# Side-chain swaps in a minibinder for a PadR family regulator

The starting design is a 79-residue minibinder that lays two helices against a PadR family transcriptional regulator from Nitrospirillum amazonense. All structures and outcomes here come from computation, not experiment.

Target: MVRDTIGSFEKLVLSAVHRLAGQGYAVSIVDEIEKRTAQAPNPGAVYATLDRLQKKGFISSRLGEPTAERGGRRKRFYAIEAPGIRAMAAAQEIDRKLWDLAEVTI

Starting binder: GKKYTFTGTITDKPNGDDYIEEYVFDIMEEFLENYDDDDDEIDEVMEEVYDQIKEQVEAALENSDGDDEITFEVEVEVD

In silico complex, binder last:
Amino acid sequence: MVRDTIGSFEKLVLSAVHRLAGQGYAVSIVDEIEKRTAQAPNPGAVYATLDRLQKKGFISSRLGEPTAERGGRRKRFYAIEAPGIRAMAAAQEIDRKLWDLAEVTI
Amino acid sequence: GKKYTFTGTITDKPNGDDYIEEYVFDIMEEFLENYDDDDDEIDEVMEEVYDQIKEQVEAALENSDGDDEITFEVEVEVD
């Protein structure tokens, strides 16, 4: 039985979308996750997660303008929505409680 | 399993980073529009689809010998 409204990987993707402040596209979101975690995520999994988060209304997307540097192709940019902000904040609070350990230093 | 066939054309070779991956993601968007099974296994499917598409696109580009326009066909099989 699943108790978490967003899973661990959804948290990674959603936080990356949020950090990129409406300028994230699939490749840059993959890069942001790798930058922050030092682990390269599977790009297909990232895209599937973006699609799922969009269907849930946690993020939205728009097509950007074509650029000559990209052969005239348009990028799809993702932005976090209010429900996504709330879901991320709830997940961060749960993580904060899990990591709120006694002050023990090794 | 189910087979999906996509055709693509690359008309400008990139000078920027990530061009191939962006093209792969464009094809994946078309795949999702045509994929009619969105249950719990979608993440595993999308991982396999990305790798299949990328491999075929890279092979097509490698075999082009510098052509300005590359037309290819990607076949994806899903269990």

On the binder's first helix, Phe25 rests against target Ala26, Val27, Pro43 and Tyr47, with Met28 and Leu32 also meeting Tyr47. Binder Glu22, Asp26 and Glu29 form salt bridges with target Arg70, Arg73 and Arg76, respectively. On the second helix, Met46, Glu47 and Tyr50 cover the target between Asn42 and Ala48, and Asp43 pairs with target Arg52.

Each step swaps residues in the parent, the best binder so far.

1. Does swapping Glu29 to Ser and Tyr50 to Asn reduce predicted affinity? Yes, it seems to decrease, and no reliable pose emerges. Glu29 paired with target Arg76, and Tyr50 covered target Pro43 and Gly44. Serine lacks the charge and asparagine the broad ring, so either loss could matter.

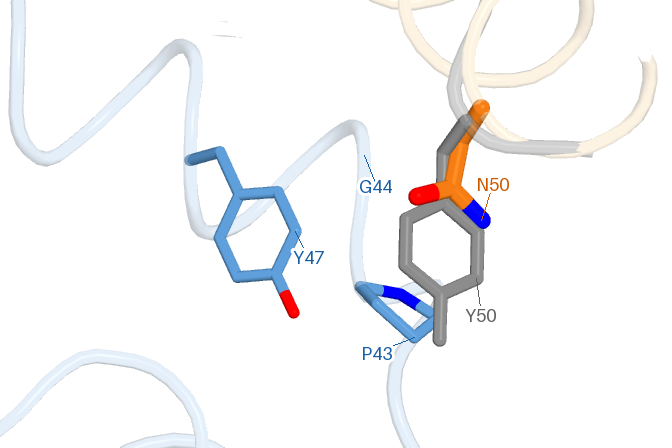
Tyr50 to Asn beside target Pro43, Gly44 and Tyr47, with the old side chain gray, the new one orange and target residues blue. The close-ups each come from a single predicted structure, whose polar contacts are dashed; the description keeps to bonds found in a majority of the models.

2. What happens to binding with Glu22 to Val, Met46 to Arg, Glu47 to Leu and Tyr50 to Arg? It likely falls sharply, and the binder cannot be placed with confidence. Valine cannot keep the salt bridge to target Arg70. The two arginines bring charge to the small, uncharged target residues Pro43, Gly44 and Ala48, plausibly a poor match.

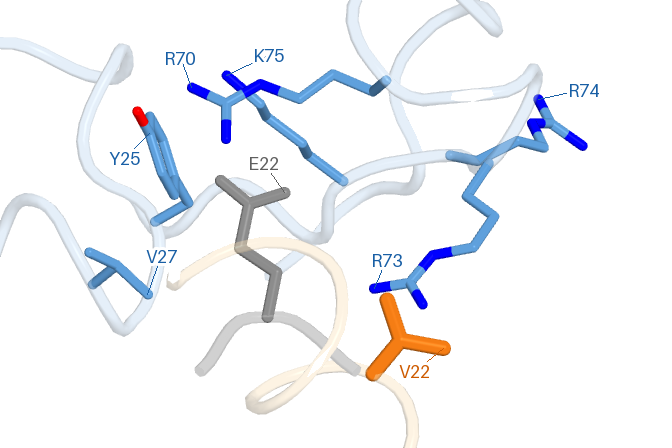
Glu22 to Val, overlaid on the parent's pose, near target Val27, Arg70 and Lys75.

3. What is the expected outcome of Tyr19 to Glu, Tyr23 to Met, Glu29 to Gln and Glu47 to Gln? Binding is probably about unchanged, and the parent stays. Gln29 loses target Arg76, Met23 only grazes target Arg73, and Gln47 keeps target Asn42 but not Ala45. The binder shifts, and new contacts from its Glu21 and Glu22 to target Val27 may compensate.

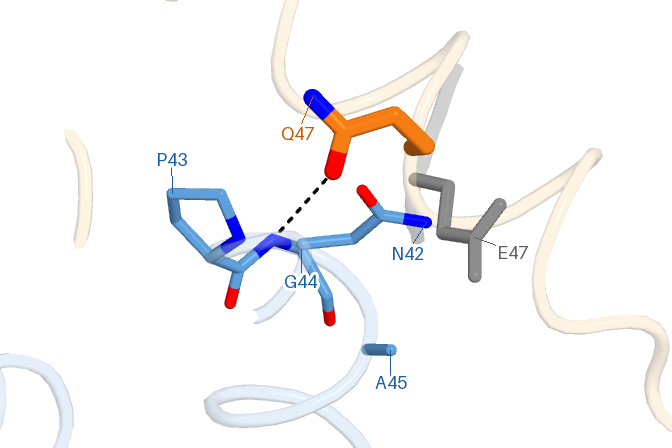
Glu47 to Gln beside target Asn42 and Ala45.

4. Does swapping Tyr19 to Asp and Tyr50 to Met reduce predicted affinity? Yes, it seems to plunge, leaving no dependable pose. Tyr19 only brushed target Arg73, and step 3 tolerated an acid there. Suspicion falls on position 50, where a flexible chain replaces the flat ring over target Pro43.

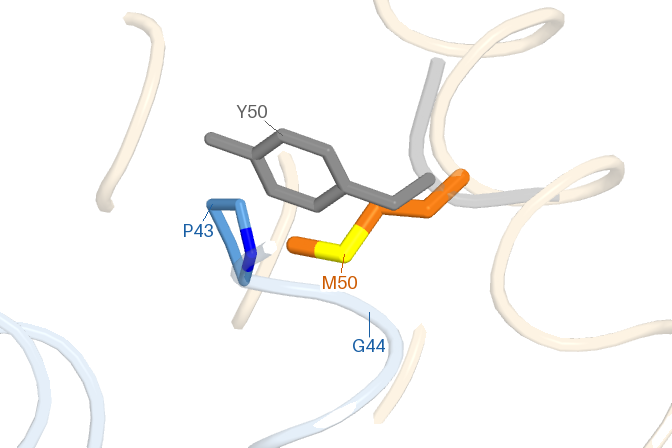
Tyr50 to Met beside target Pro43 and Gly44.

5. What happens to binding in the Tyr23 to Phe variant? It likely goes up, and this becomes the parent. The ring still lies against target Arg73, while binder Glu22 gains a salt bridge to target Lys75. The hydroxyl appears dispensable, and removing it may let the helix settle differently.

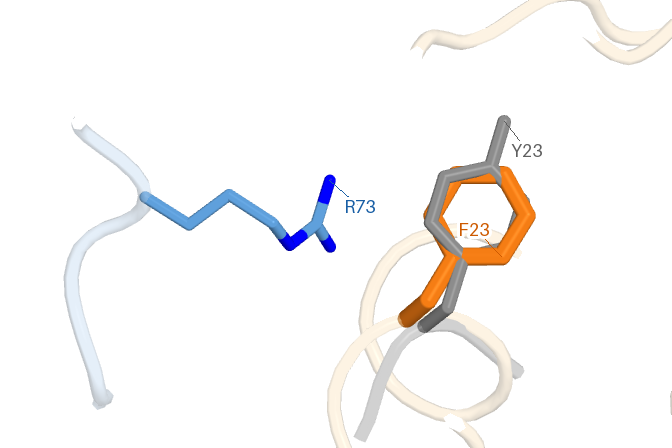
Tyr23 to Phe beside target Arg73.

6. What is the expected outcome of Thr9 to Lys, Asp18 to Trp, Phe25 to Tyr and Tyr50 to Leu? Binding is probably much diminished, and the pose is uncertain. Tryptophan adds bulk by target Val27, Tyr25 brings a hydroxyl to a largely nonpolar patch, and target Pro43 loses the ring of binder Tyr50. No single swap can be blamed.

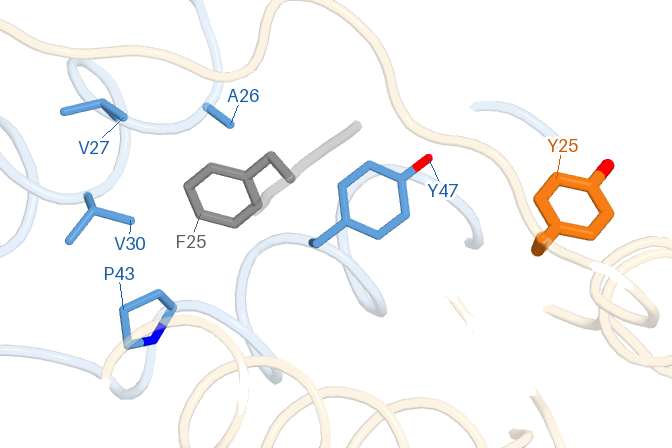
Phe25 to Tyr, overlaid on the parent's pose, among target Ala26, Val27, Pro43 and Tyr47.

7. Does swapping Leu32 to Arg and Asp43 to Thr reduce predicted affinity? No, it seems to increase, and both swaps carry forward. Leucine merely touched target Tyr47 and Asp51, whereas arginine keeps the ring contact and pairs with the acid, despite target Lys55 nearby. Thr43 trades a salt bridge with target Arg52 for contact with target Ala45. Binder Asp26 also reaches target Arg70. The credit cannot be divided between the swaps.

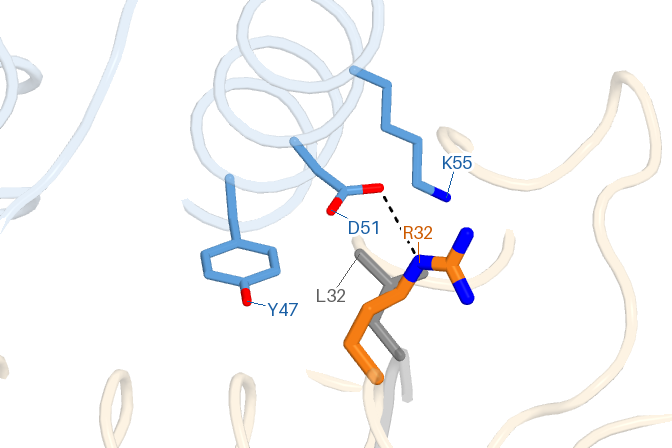
Leu32 to Arg beside target Tyr47, Asp51 and Lys55.

8. What happens to binding in the Pro14 to Gln variant? It likely goes down. Neither residue holds steady contact with the target, but binder Phe23 loses target Arg73, while binder Asp51 gains a hydrogen bond to target Asn42. Proline's rigidity may help this loop position the first helix.

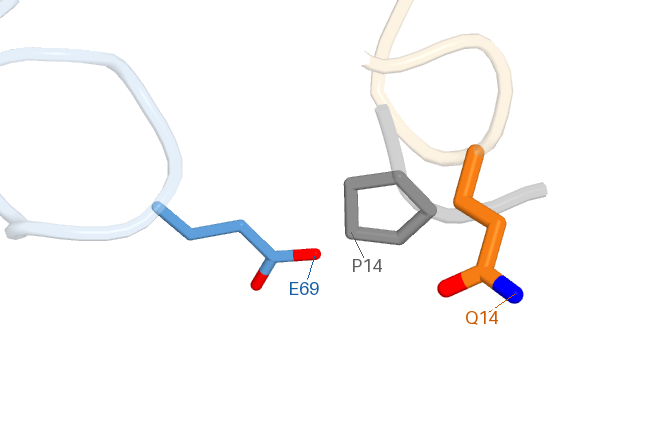
Pro14 to Gln near target Glu69, with the parent overlaid on the variant's pose.

9. What is the expected outcome of Pro14 to Ala, Phe25 to Tyr, Asp26 to Tyr and Glu47 to Asp? Binding is probably greatly diminished. Tyr26 still touches target Arg73 but forfeits the salt bridges to it and Arg70, a plausible cost. Binder Tyr25 loses target Val27. New hydrogen bonds from Tyr25 and Asp47 to the backbone of target Pro43 and Ala45 apparently cannot compensate.

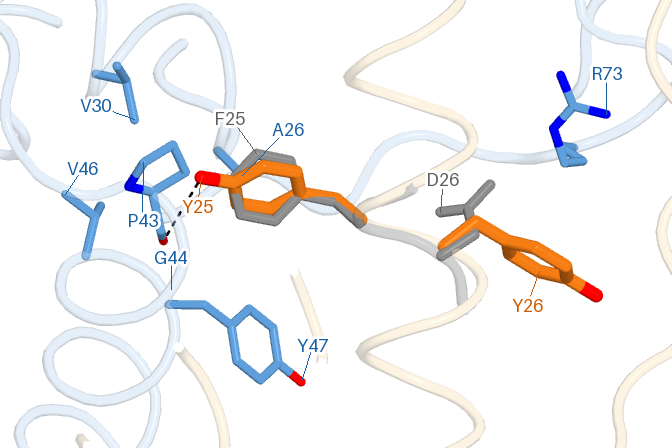
Phe25 to Tyr and Asp26 to Tyr near target Ala26, Pro43, Tyr47 and Arg73.

10. Does swapping Glu22 to Leu, Phe23 to Leu, Phe25 to Thr and Asp26 to Ser reduce predicted affinity? Yes, it seems to decrease. The salt bridges to target Arg70, Arg73 and Lys75 disappear, though Ser26 hydrogen-bonds to Arg73 and Leu23 still touches it. Small Thr25 only skims target Ala26 and Val27, probably leaving the patch underfilled.

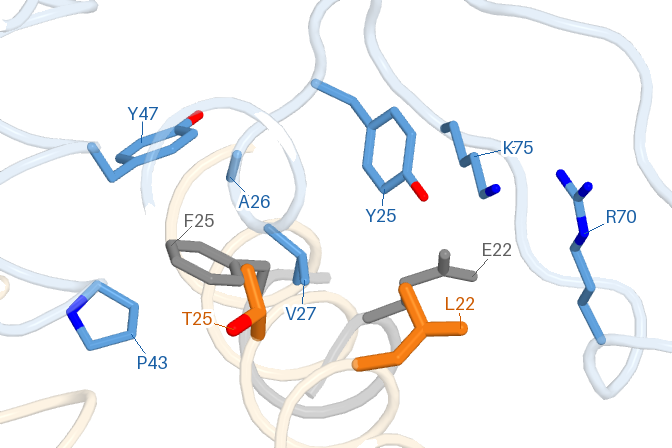
Glu22 to Leu and Phe25 to Thr near target Val27, Pro43, Arg70 and Lys75.

11. What happens to binding with Pro14 to Arg, Asp18 to Leu, Met28 to Tyr and Met46 to Trp? It likely drops steeply, with no trustworthy pose. Both methionines lay against target Tyr47, and Met46 also met target Gly44 and Ala48. Large, stiff rings may crowd that surface, though losing Pro14 could contribute.

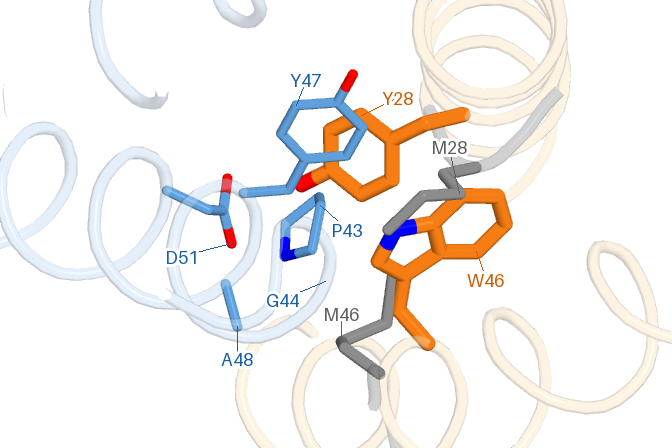
Met46 to Trp and Met28 to Tyr around target Gly44, Tyr47 and Ala48.

12. What is the expected outcome of Lys13 to Thr, Phe23 to Tyr, Phe25 to Tyr and Asp38 to Tyr? Binding is probably far weaker. The contacts explain little: both rings keep their partners, and position 38 loses only a faint touch on target Lys55. One swap reverses step 5, and burying a hydroxyl at binder position 25 may also be costly.

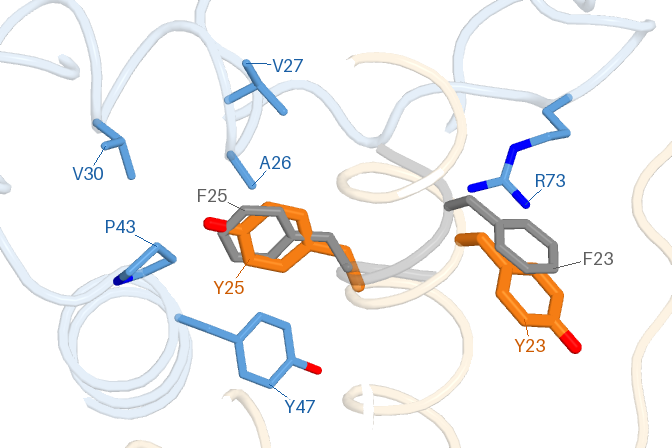
Phe25 to Tyr and Phe23 to Tyr near target Val27, Pro43, Tyr47 and Arg73.

13. Does swapping Lys13 to Met, Met46 to Gln, Glu47 to Met and Tyr50 to Ile reduce predicted affinity? Yes, it seems to fall heavily, and no convincing pose remains. Three swaps alter the face covering target Asn42 to Ala48. Polar glutamine may suit Ala48 poorly, and branched isoleucine may not cover Pro43 as a ring does.

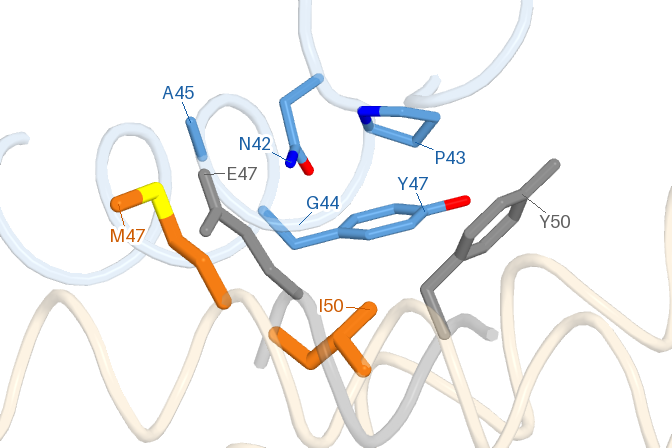
Glu47 to Met and Tyr50 to Ile beside target Asn42, Pro43 and Ala45.

14. What happens to binding in the Met28 to Leu variant? It likely stays put, so the parent keeps methionine. Leucine meets target Tyr47 too, suggesting that either medium-sized nonpolar chain serves. Binder Thr43 gains a hydrogen bond to target Arg52 without evident benefit.

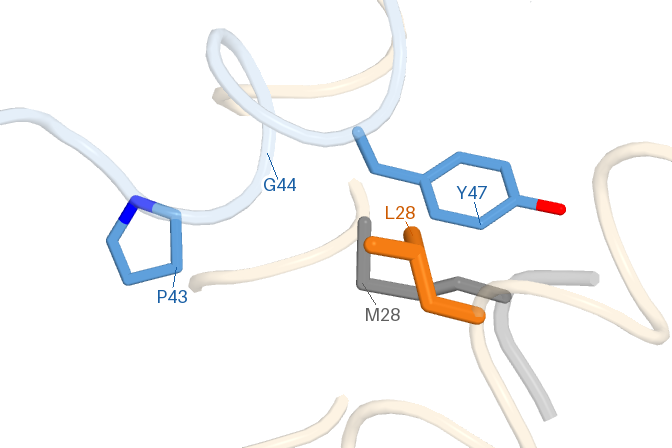
Met28 to Leu beside target Tyr47.

15. What is the expected outcome of Glu29 to Gln and Thr43 to Arg? Binding is probably diminished. The salt bridge to target Arg76 becomes a hydrogen bond. Arg43 pairs with target Asp51 but lies against target Arg52 and near Lys55. Since step 3 tolerated Gln29, crowded positive charge is a plausible cause.

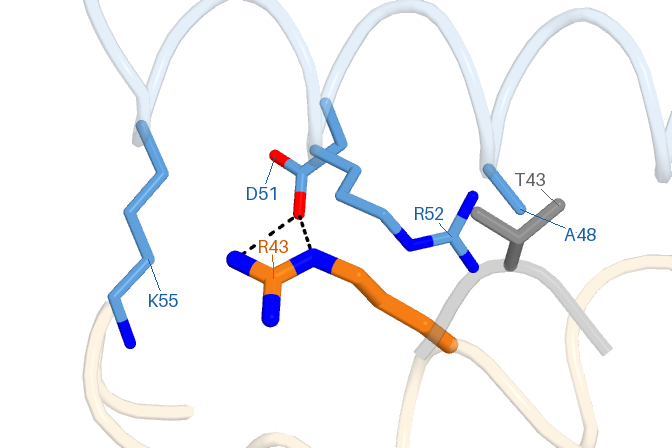
Thr43 to Arg near target Asp51, Arg52 and Lys55, with the parent overlaid on the variant's pose.

16. Does swapping Glu21 to Val reduce predicted affinity? Yes, it seems to decrease greatly. Glutamate hardly touched target Val27, while valine contacts target Ala26, Val27 and Pro43. However, binder Phe25 loses Val27, and binder Glu22 loses its salt bridge to target Lys75. The added contact may displace more useful ones.

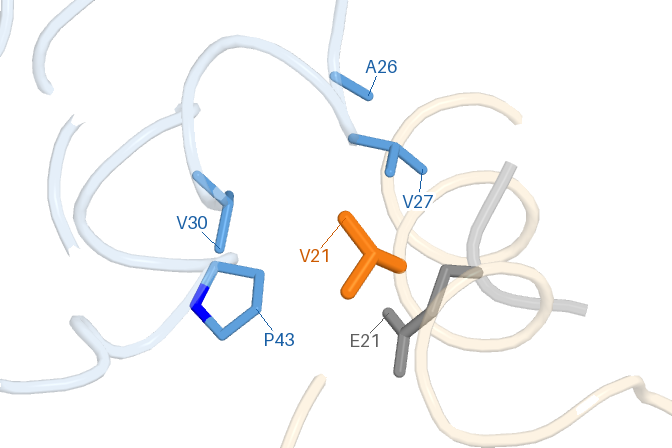
Glu21 to Val beside target Ala26, Val27 and Pro43.

17. What happens to binding with Glu22 to Asp, Asp39 to Glu, Glu55 to Ser and Asp67 to Glu? It likely goes up, and all four swaps are kept. The contacts do not show why. The shorter Asp22 touches target Arg70 but gives up the salt bridges to it and Lys75, and the other three positions make no lasting target contact.

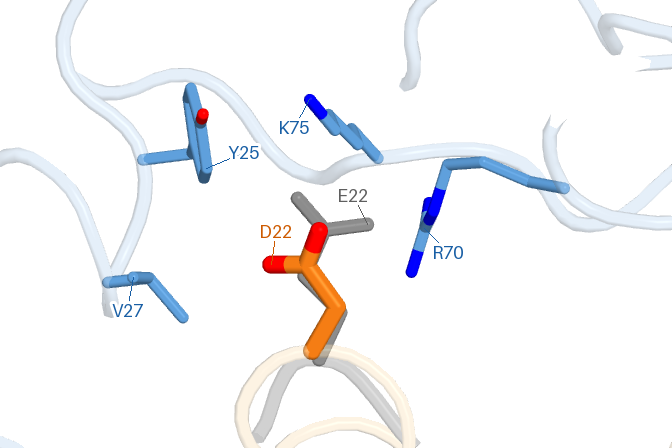
Glu22 to Asp near target Val27, Arg70 and Lys75.

The best design combines steps 5, 7 and 17. It has a confidently modelled interface and is predicted to bind far better than the start.

Final binder: GKKYTFTGTITDKPNGDDYIEDFVFDIMEEFRENYDDDEDEITEVMEEVYDQIKSQVEAALENSDGEDEITFEVEVEVD

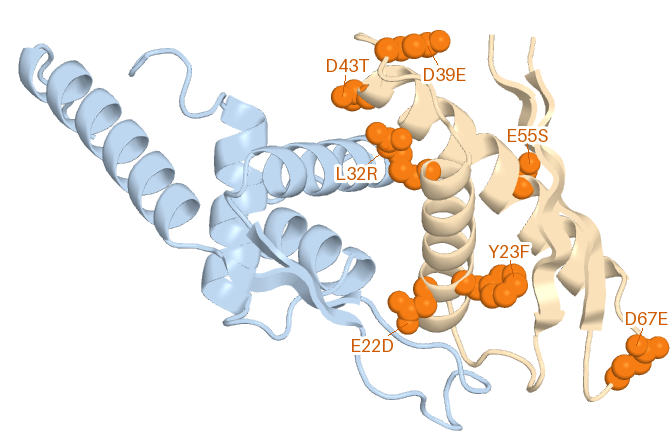
The whole final complex, with the target pale blue, the binder pale orange and side chains that differ from the start as orange spheres.

The predictions favor a nonpolar center bordered by complementary charges. At the center, they favor binder Phe25 against target Ala26, Val27, Pro43 and Tyr47, methionine or leucine at 28, Met46 over target Ala48, and Tyr50 on target Pro43. Every variant replacing Phe25, Met46 or Tyr50 fares worse, although always alongside other swaps.

Around that center, they favor binder Phe23 against target Arg73, Asp26 for target Arg70 and Arg73, and Arg32 for target Asp51, together with a small, neutral Thr43. Binder Glu29 pairs with target Arg76 but seems less essential, and position 22 does best as an acid even without a salt bridge. The predictions argue against valine at binder position 21 and against replacing Pro14. More tentatively, they discourage hydroxyls on the rings at 23 and 25, bulky rings at 28 and 46, and positive charge at 43.